Student: The target is a PqqD family protein from unclassified Candidatus Rokubacteria.

Target sequence: MILSKSPATAWRVIEGEAVILSLDTKVFRGLNAVGSRVWELIDGRRSVDEIVTEIVGEFEVAPEVATRDVGTFVAELLEKRLVTAAPP

Starting antibody Fv: VH: QVQLVQSGAEVKKPGSSVKVSCKASGYTFTRFAMSWVRQAPGQGLEYLGIIYPKNGDTNYNEKFKGRVTITADKSTSTAYMELSSLRSEDTAVYYCAREALSANGGTASIKVWGQGTMVTVSS VL: DVVMTQSPLSLPVTLGQPASISCRSSQSLLDSDGDNLLYWFQQRPGQSPRRLIYKASNRDSGVPDRFSGSGSGTDFTLKISRVEAEDVGVYYCMQARQTPRTFGQGTKLEIK

In silico complex, binder last:
Amino acid sequence: MILSKSPATAWRVIEGEAVILSLDTKVFRGLNAVGSRVWELIDGRRSVDEIVTEIVGEFEVAPEVATRDVGTFVAELLEKRLVTAAPP
Amino acid sequence: QVQLVQSGAEVKKPGSSVKVSCKASGYTFTRFAMSWVRQAPGQGLEYLGIIYPKNGDTNYNEKFKGRVTITADKSTSTAYMELSSLRSEDTAVYYCAREALSANGGTASIKVWGQGTMVTVSS
Amino acid sequence: DVVMTQSPLSLPVTLGQPASISCRSSQSLLDSDGDNLLYWFQQRPGQSPRRLIYKASNRDSGVPDRFSGSGSGTDFTLKISRVEAEDVGVYYCMQARQTPRTFGQGTKLEIK
């Protein structure tokens, strides 16, 4: 499944940290360094597993921790409709 | 894929300077710090310094302060290390090395290495 | 500067047997987050260094599980459970707790 940002979101990156606005709910969310990088990597070209690979390559984080935390975060984004998934 | 490709080998005379380039690709150049490390023949590794390409901030090993200058060109995604007043003991392979990022705001360190550039200083 | 002392400096080992390399720092490498800022690199003959272990005990992706790191504070160990021919090379520890970063002298691993 390939991930894309929903058209129903706005975002801005400030000093390497993303702030996301859901246009449907009008709720803002600030992201930490890893979350902000995950958000950047959601660009219609990558699966969750590919995003995890990029995160493990860039950050000092254990692969099993990244898999769990990125997976949990992406699941939350999908549930809140900030992100959509499509077949490759 | 992340790649760091360094300039070719150099032969220099004592008292001169050398400038080694490191072209980065496969990642956002300004997001990651770049370190420089050298290795004299048959010897261990010695840290020279680091640059943060986003703002150009540097930190140098005091052993080399005054002789080493590290710069970055964001438009070409290239880091440079220049060593002046060369001596025979500066003969070494010089490496650029990209830092990892910290997941928790703490410290991270070197992860990805360039292929190395041999600099030979002889009269 | 933080002094990093490796032992042994030369490590001949029989293929298939375990190997152990010690690294000791002149100051604690433990930071305020509870991380030991100690790193292990492998340099095969004629190659650039490759990171094996970050923050004392964490294997980088693609590093075989026969490599493990342990230790805390000032005393650290890299272990290879069963040495293979491809493990020949020089192993370096490095600290990132204090500037400048400093390396151990290296341990040359050879198959005897």

Tutor: All structures and outcomes here are computed predictions, and none has been checked by experiment.

Student: Numbering sequentially along each chain, what happens with heavy-chain S109H and light-chain S61I together?

Tutor: Heavy-chain S109, in CDR-H3, hydrogen-bonds through its backbone to target E60, a loop residue. Light-chain S61, in CDR-L2, only grazes target V56. The design ranks worse, so the starting antibody remains the parent. The prediction cannot place this variant reliably, and the pair alone does not tell us which change is responsible.

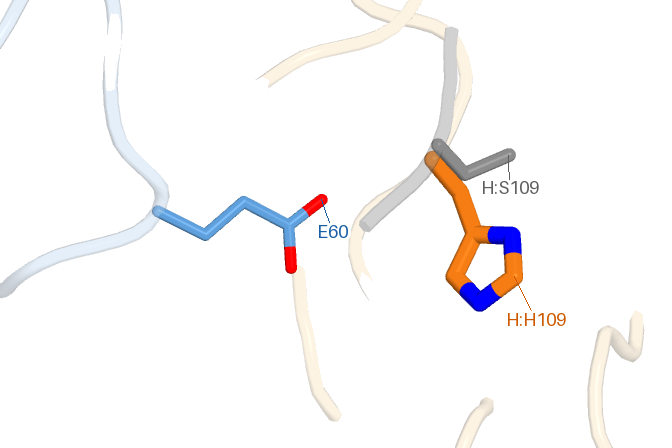
Heavy-chain S109H is shown beside target E60, with the old side chain gray, the new one orange and the target blue. Each close-up shows one of several predicted models, with close polar atoms joined by dashes; the description keeps to bonds found in a majority of the models.

Student: What about heavy-chain E99N?

Tutor: This CDR-H3 glutamate has no consistent contact with the target. The design comes out ahead in the prediction and becomes the parent. The asparagine makes no lasting contact either, so contacts do not explain the gain. Removing a negative charge may suit a loop that faces the target's acidic E58 and E60.

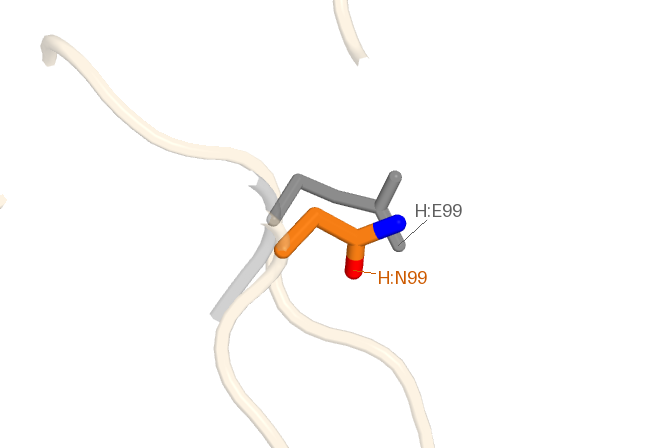
Heavy-chain E99N is shown with no target residue near enough to draw.

Student: How does heavy-chain L101K fare?

Tutor: The leucine, also in CDR-H3, rests against target F59 while its backbone hydrogen-bonds to the backbones of target E58 and E60. With lysine the design ranks far worse, and leucine stays. No dependable pose emerges, but a charged side chain is plausibly a poor partner for the nonpolar ring that leucine covers.

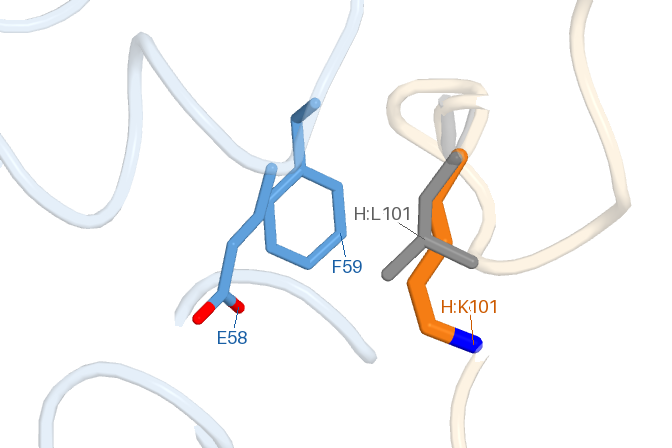
Heavy-chain L101K appears with target E58 and F59.

Student: And R101P in the light chain?

Tutor: That arginine sits in CDR-L3 and has no regular target partner. Proline ranks better and joins heavy-chain E99N in the parent. It makes no persistent contact itself, but heavy-chain S109 gains a side-chain hydrogen bond to target E60, while light-chain R51 stops packing against that glutamate. The benefit may be indirect, with proline restricting its loop and adjusting the neighbouring CDR-H3.

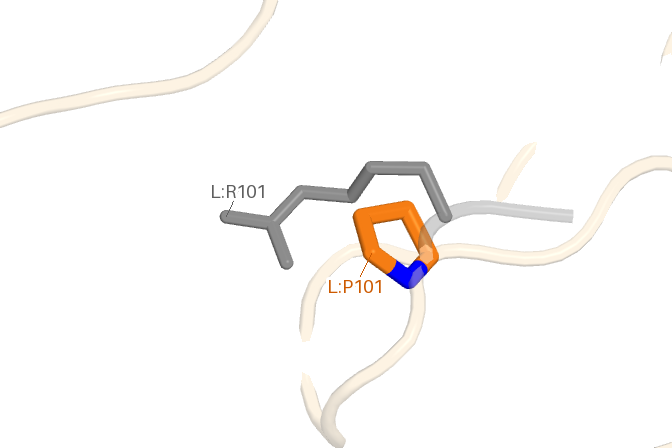
Light-chain R101P is shown without target residues, as none lies close enough.

Student: What does heavy-chain S109T do?

Tutor: In this parent, the serine hydrogen-bonds to target E60 through both backbone and side chain. Threonine comes out behind and is dropped. Both bonds survive, so the contacts offer no explanation. Perhaps there is little room for the extra methyl group.

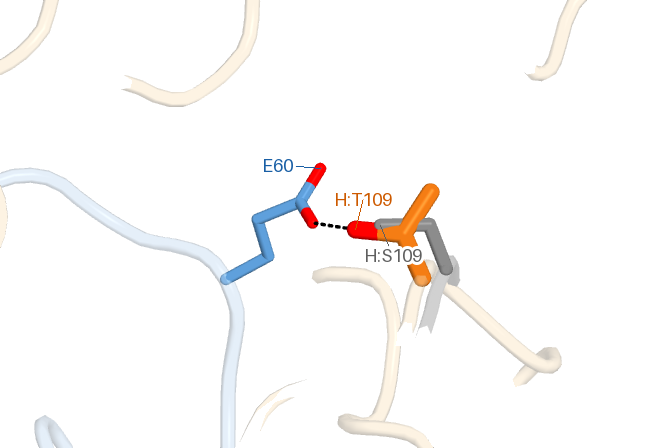
Heavy-chain S109T is drawn next to target E60.

Student: How about light-chain A96N?

Tutor: This CDR-L3 alanine makes no sustained target contact. The design ranks worse, leaving the parent unchanged. Asparagine finds no stable partner either, but contacts move elsewhere. Heavy-chain K54 now touches target E15 and hydrogen-bonds to its backbone, and heavy-chain A103 meets target F59. Meanwhile, heavy-chain R31 loses its packing against target R37, and heavy-chain S109 loses its side-chain bond to target E60. Gaining contacts does not necessarily improve a design.

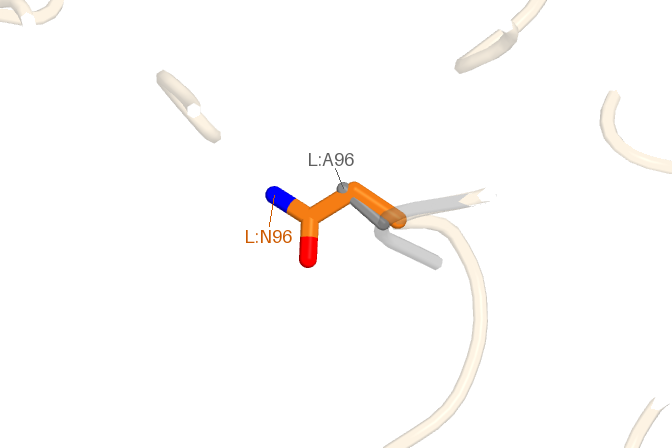
Light-chain A96N appears with no target residue in drawing range.

Student: What happens with light-chain Y39F?

Tutor: This CDR-L1 tyrosine lies against target E60 and hydrogen-bonds to it. Phenylalanine falls far behind in the prediction, so tyrosine is retained. The new ring only brushes the glutamate, although light-chain R51 regains its packing there. Since the change removes just the hydroxyl, that group's bond to the carboxylate probably matters a great deal.

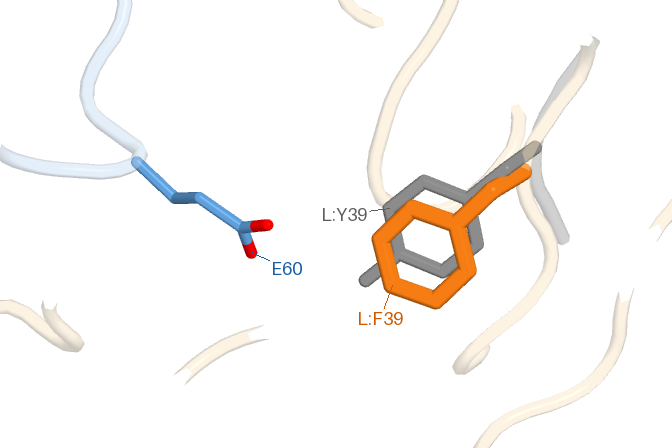
Light-chain Y39F is shown alongside target E60.

Student: What if the change is heavy-chain L101H?

Tutor: The leucine still covers target F59 and pairs with the backbones of target E58 and E60. This design ranks far worse and is set aside. Histidine keeps the backbone bonds and lies against both target E58 and F59, so lost contacts are not the cause. Taken with the lysine result, this suggests a preference for a nonpolar side chain of leucine's shape.

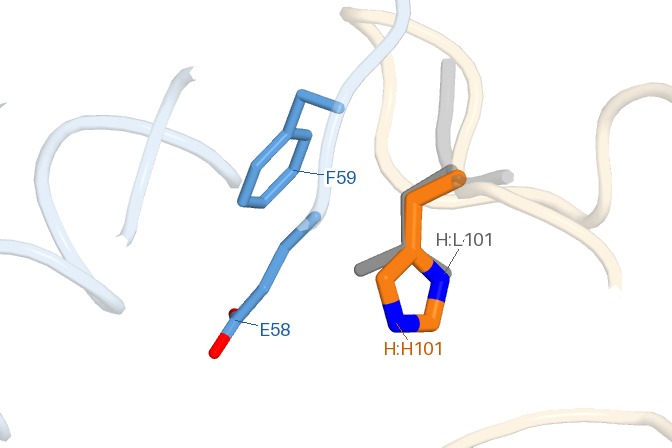
Heavy-chain L101H is drawn with target E58 and F59.

Student: Where does heavy-chain A108Y land?

Tutor: The alanine, in CDR-H3, sits against target E60. Tyrosine comes out far behind, and the parent keeps alanine. The pose is too uncertain for new contacts to be read. A likely reason is that a large ring cannot fit where a methyl group meets the glutamate.

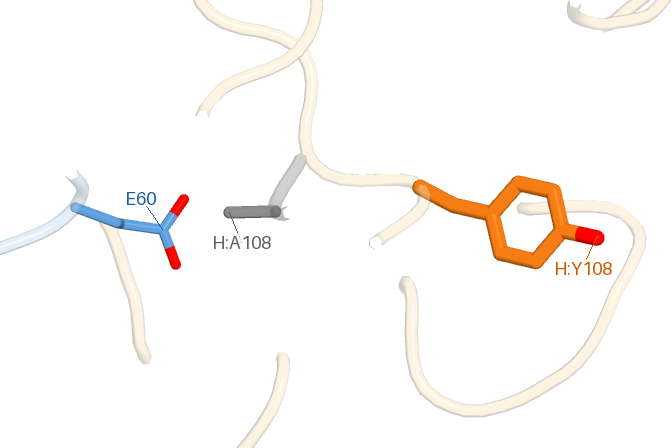
Heavy-chain A108Y is laid onto the parent's pose beside target E60.

Student: And heavy-chain F32V?

Tutor: This CDR-H1 phenylalanine leans on target E58, at the end of a helix. The design ranks far worse and is not carried forward. It has no trustworthy pose, but valine may be too short to replace the broad surface that the ring offers the glutamate.

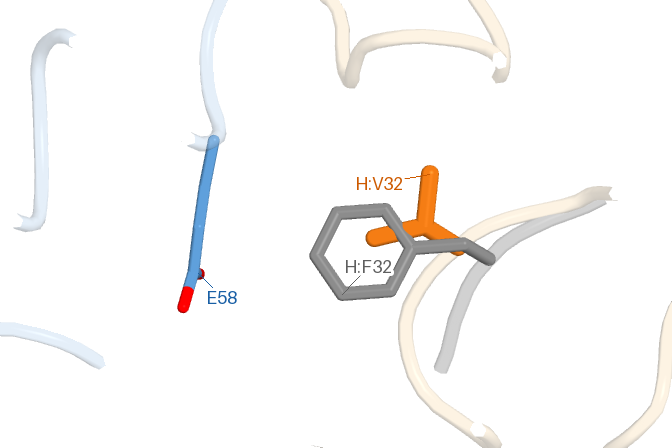
Heavy-chain F32V appears beside target E58.

Student: What does heavy-chain S109H do on its own?

Tutor: The serine has its backbone and side-chain bonds to target E60. Histidine ranks worse, so the parent stands. Only the backbone bond remains. Heavy-chain R31 also switches its salt bridge from target E40 to E58, while target E60 gains packing from light-chain R51 and a salt bridge from light-chain K55. Threonine keeps the side-chain bond and still trails, so bulk seems the better shared explanation.

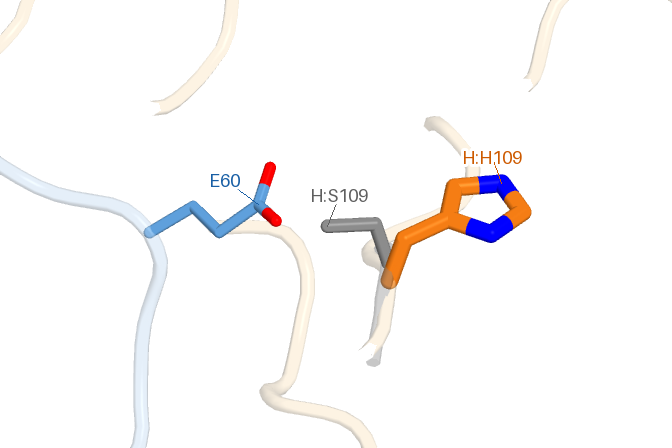
Heavy-chain S109H is shown near target E60.

Student: What about heavy-chain S109G together with light-chain A96N?

Tutor: The serine bonds to target E60 as before, and the alanine has no regular target contact. The pair comes out ahead, and both changes enter the parent. Glycine keeps the backbone bond, while asparagine still has no lasting partner. Because light-chain A96N alone ranks worse against the same parent, glycine probably supplies the gain, though it may depend on the asparagine. Having no side chain could ease a tight fit, consistent with the threonine and histidine results.

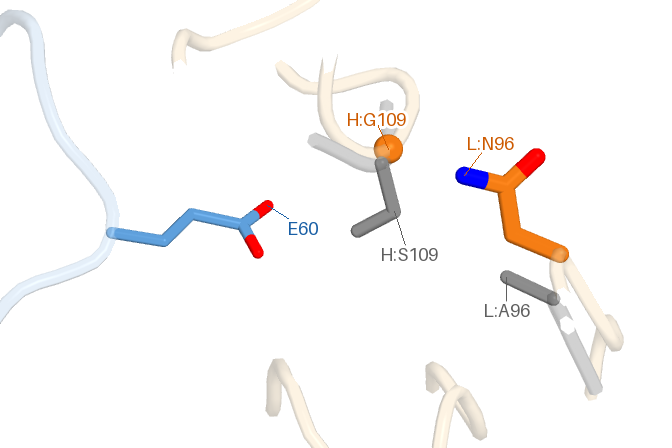
Heavy-chain S109G and light-chain A96N are shown with target E60.

Student: How does heavy-chain A103P compare?

Tutor: This CDR-H3 alanine lightly brushes target A33, V34, F59 and V61. The design ranks about level with the parent, which keeps alanine. Proline settles against target E60 to no evident advantage, suggesting that this position has some tolerance.

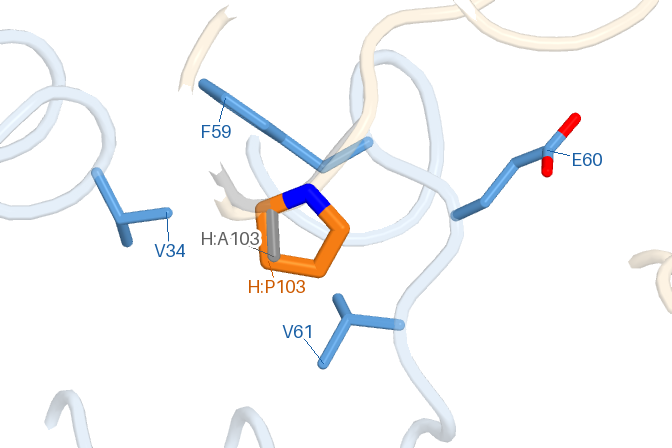
Heavy-chain A103P is drawn among target V34, F59, E60 and V61.

Student: What comes of light-chain Y39Q?

Tutor: The tyrosine gives target E60 both a hydrogen bond and a surface to rest on. Glutamine ranks far worse and is discarded. It keeps a hydrogen bond but loses the packing, while heavy-chain L101 gains contact with target E58. Phenylalanine offers the ring and glutamine the bond, so this position appears to need both together.

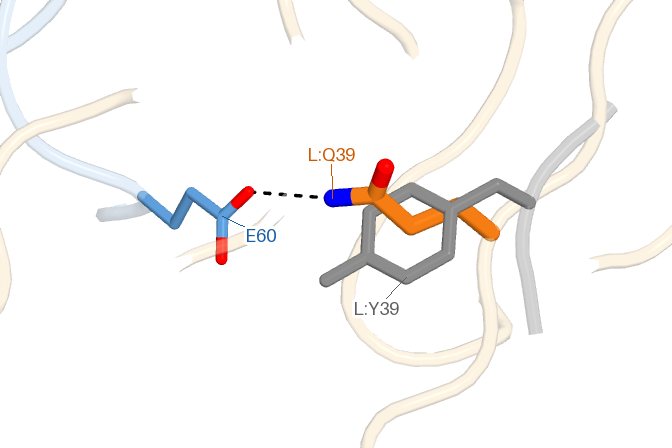
Light-chain Y39Q appears next to target E60.

Student: And light-chain Y54R?

Tutor: This framework tyrosine presses against target E60 and hydrogen-bonds to the backbone of target V61. Arginine comes out far behind in the prediction, so tyrosine stays. Both contacts persist, but the pose moves. Heavy-chain K111 loses its hydrogen bond to the backbone of target G57, and light-chain K55 loses its bond to the backbone of target E60. The rigid ring may position the target in a way that flexible arginine cannot, despite its complementary charge.

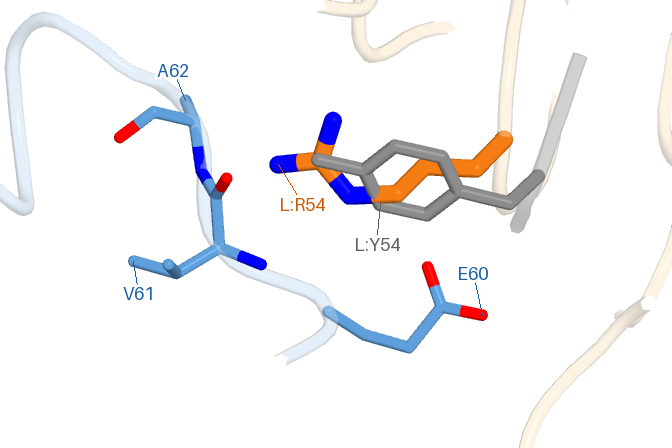
Light-chain Y54R is shown with target E60, V61 and A62.

Student: Which design is best overall?

Tutor: The one carrying heavy-chain E99N and S109G with light-chain A96N and R101P. It ranks far better than the start, and its interface is predicted with moderate confidence.

Its sequence is: VH: QVQLVQSGAEVKKPGSSVKVSCKASGYTFTRFAMSWVRQAPGQGLEYLGIIYPKNGDTNYNEKFKGRVTITADKSTSTAYMELSSLRSEDTAVYYCARNALSANGGTAGIKVWGQGTMVTVSS VL: DVVMTQSPLSLPVTLGQPASISCRSSQSLLDSDGDNLLYWFQQRPGQSPRRLIYKASNRDSGVPDRFSGSGSGTDFTLKISRVEAEDVGVYYCMQNRQTPPTFGQGTKLEIK

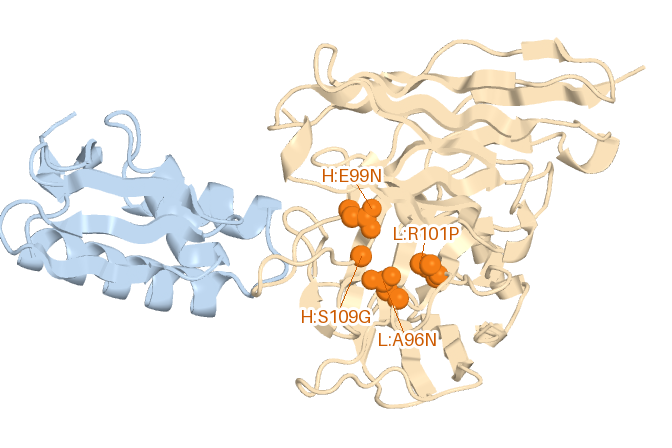
The whole final complex shows the target in pale blue, the binder in pale orange and the side chains that differ from the start as orange spheres.

Student: What does this target want from a binder?

Tutor: The predictions favor a close fit around target G57 to V61, centred on E60. That glutamate is met by the rings of light-chain Y39 and Y54, the hydroxyl of light-chain Y39 and a salt bridge from light-chain R51. Small residues suit the heavy-chain side of this pocket, with alanine at 100 and 108 and glycine at 109, the last tested only alongside light-chain N96.

Heavy-chain L101 supplies backbone pairing and a nonpolar partner for target F59, and heavy-chain F32 supplies a ring against target E58. Heavy-chain K111 and light-chain K55 bond to the target backbone, and heavy-chain R31 pairs with target E40, though no change tests them. Away from direct contact, the predictions favor uncharged residues in two places, asparagine at heavy-chain 99 and proline at light-chain 101.

They disfavor added bulk at heavy-chain 108 or 109, polar or charged replacements for heavy-chain L101, and giving up heavy-chain F32 or either of those light-chain tyrosines, even for a residue that keeps the same hydrogen bond.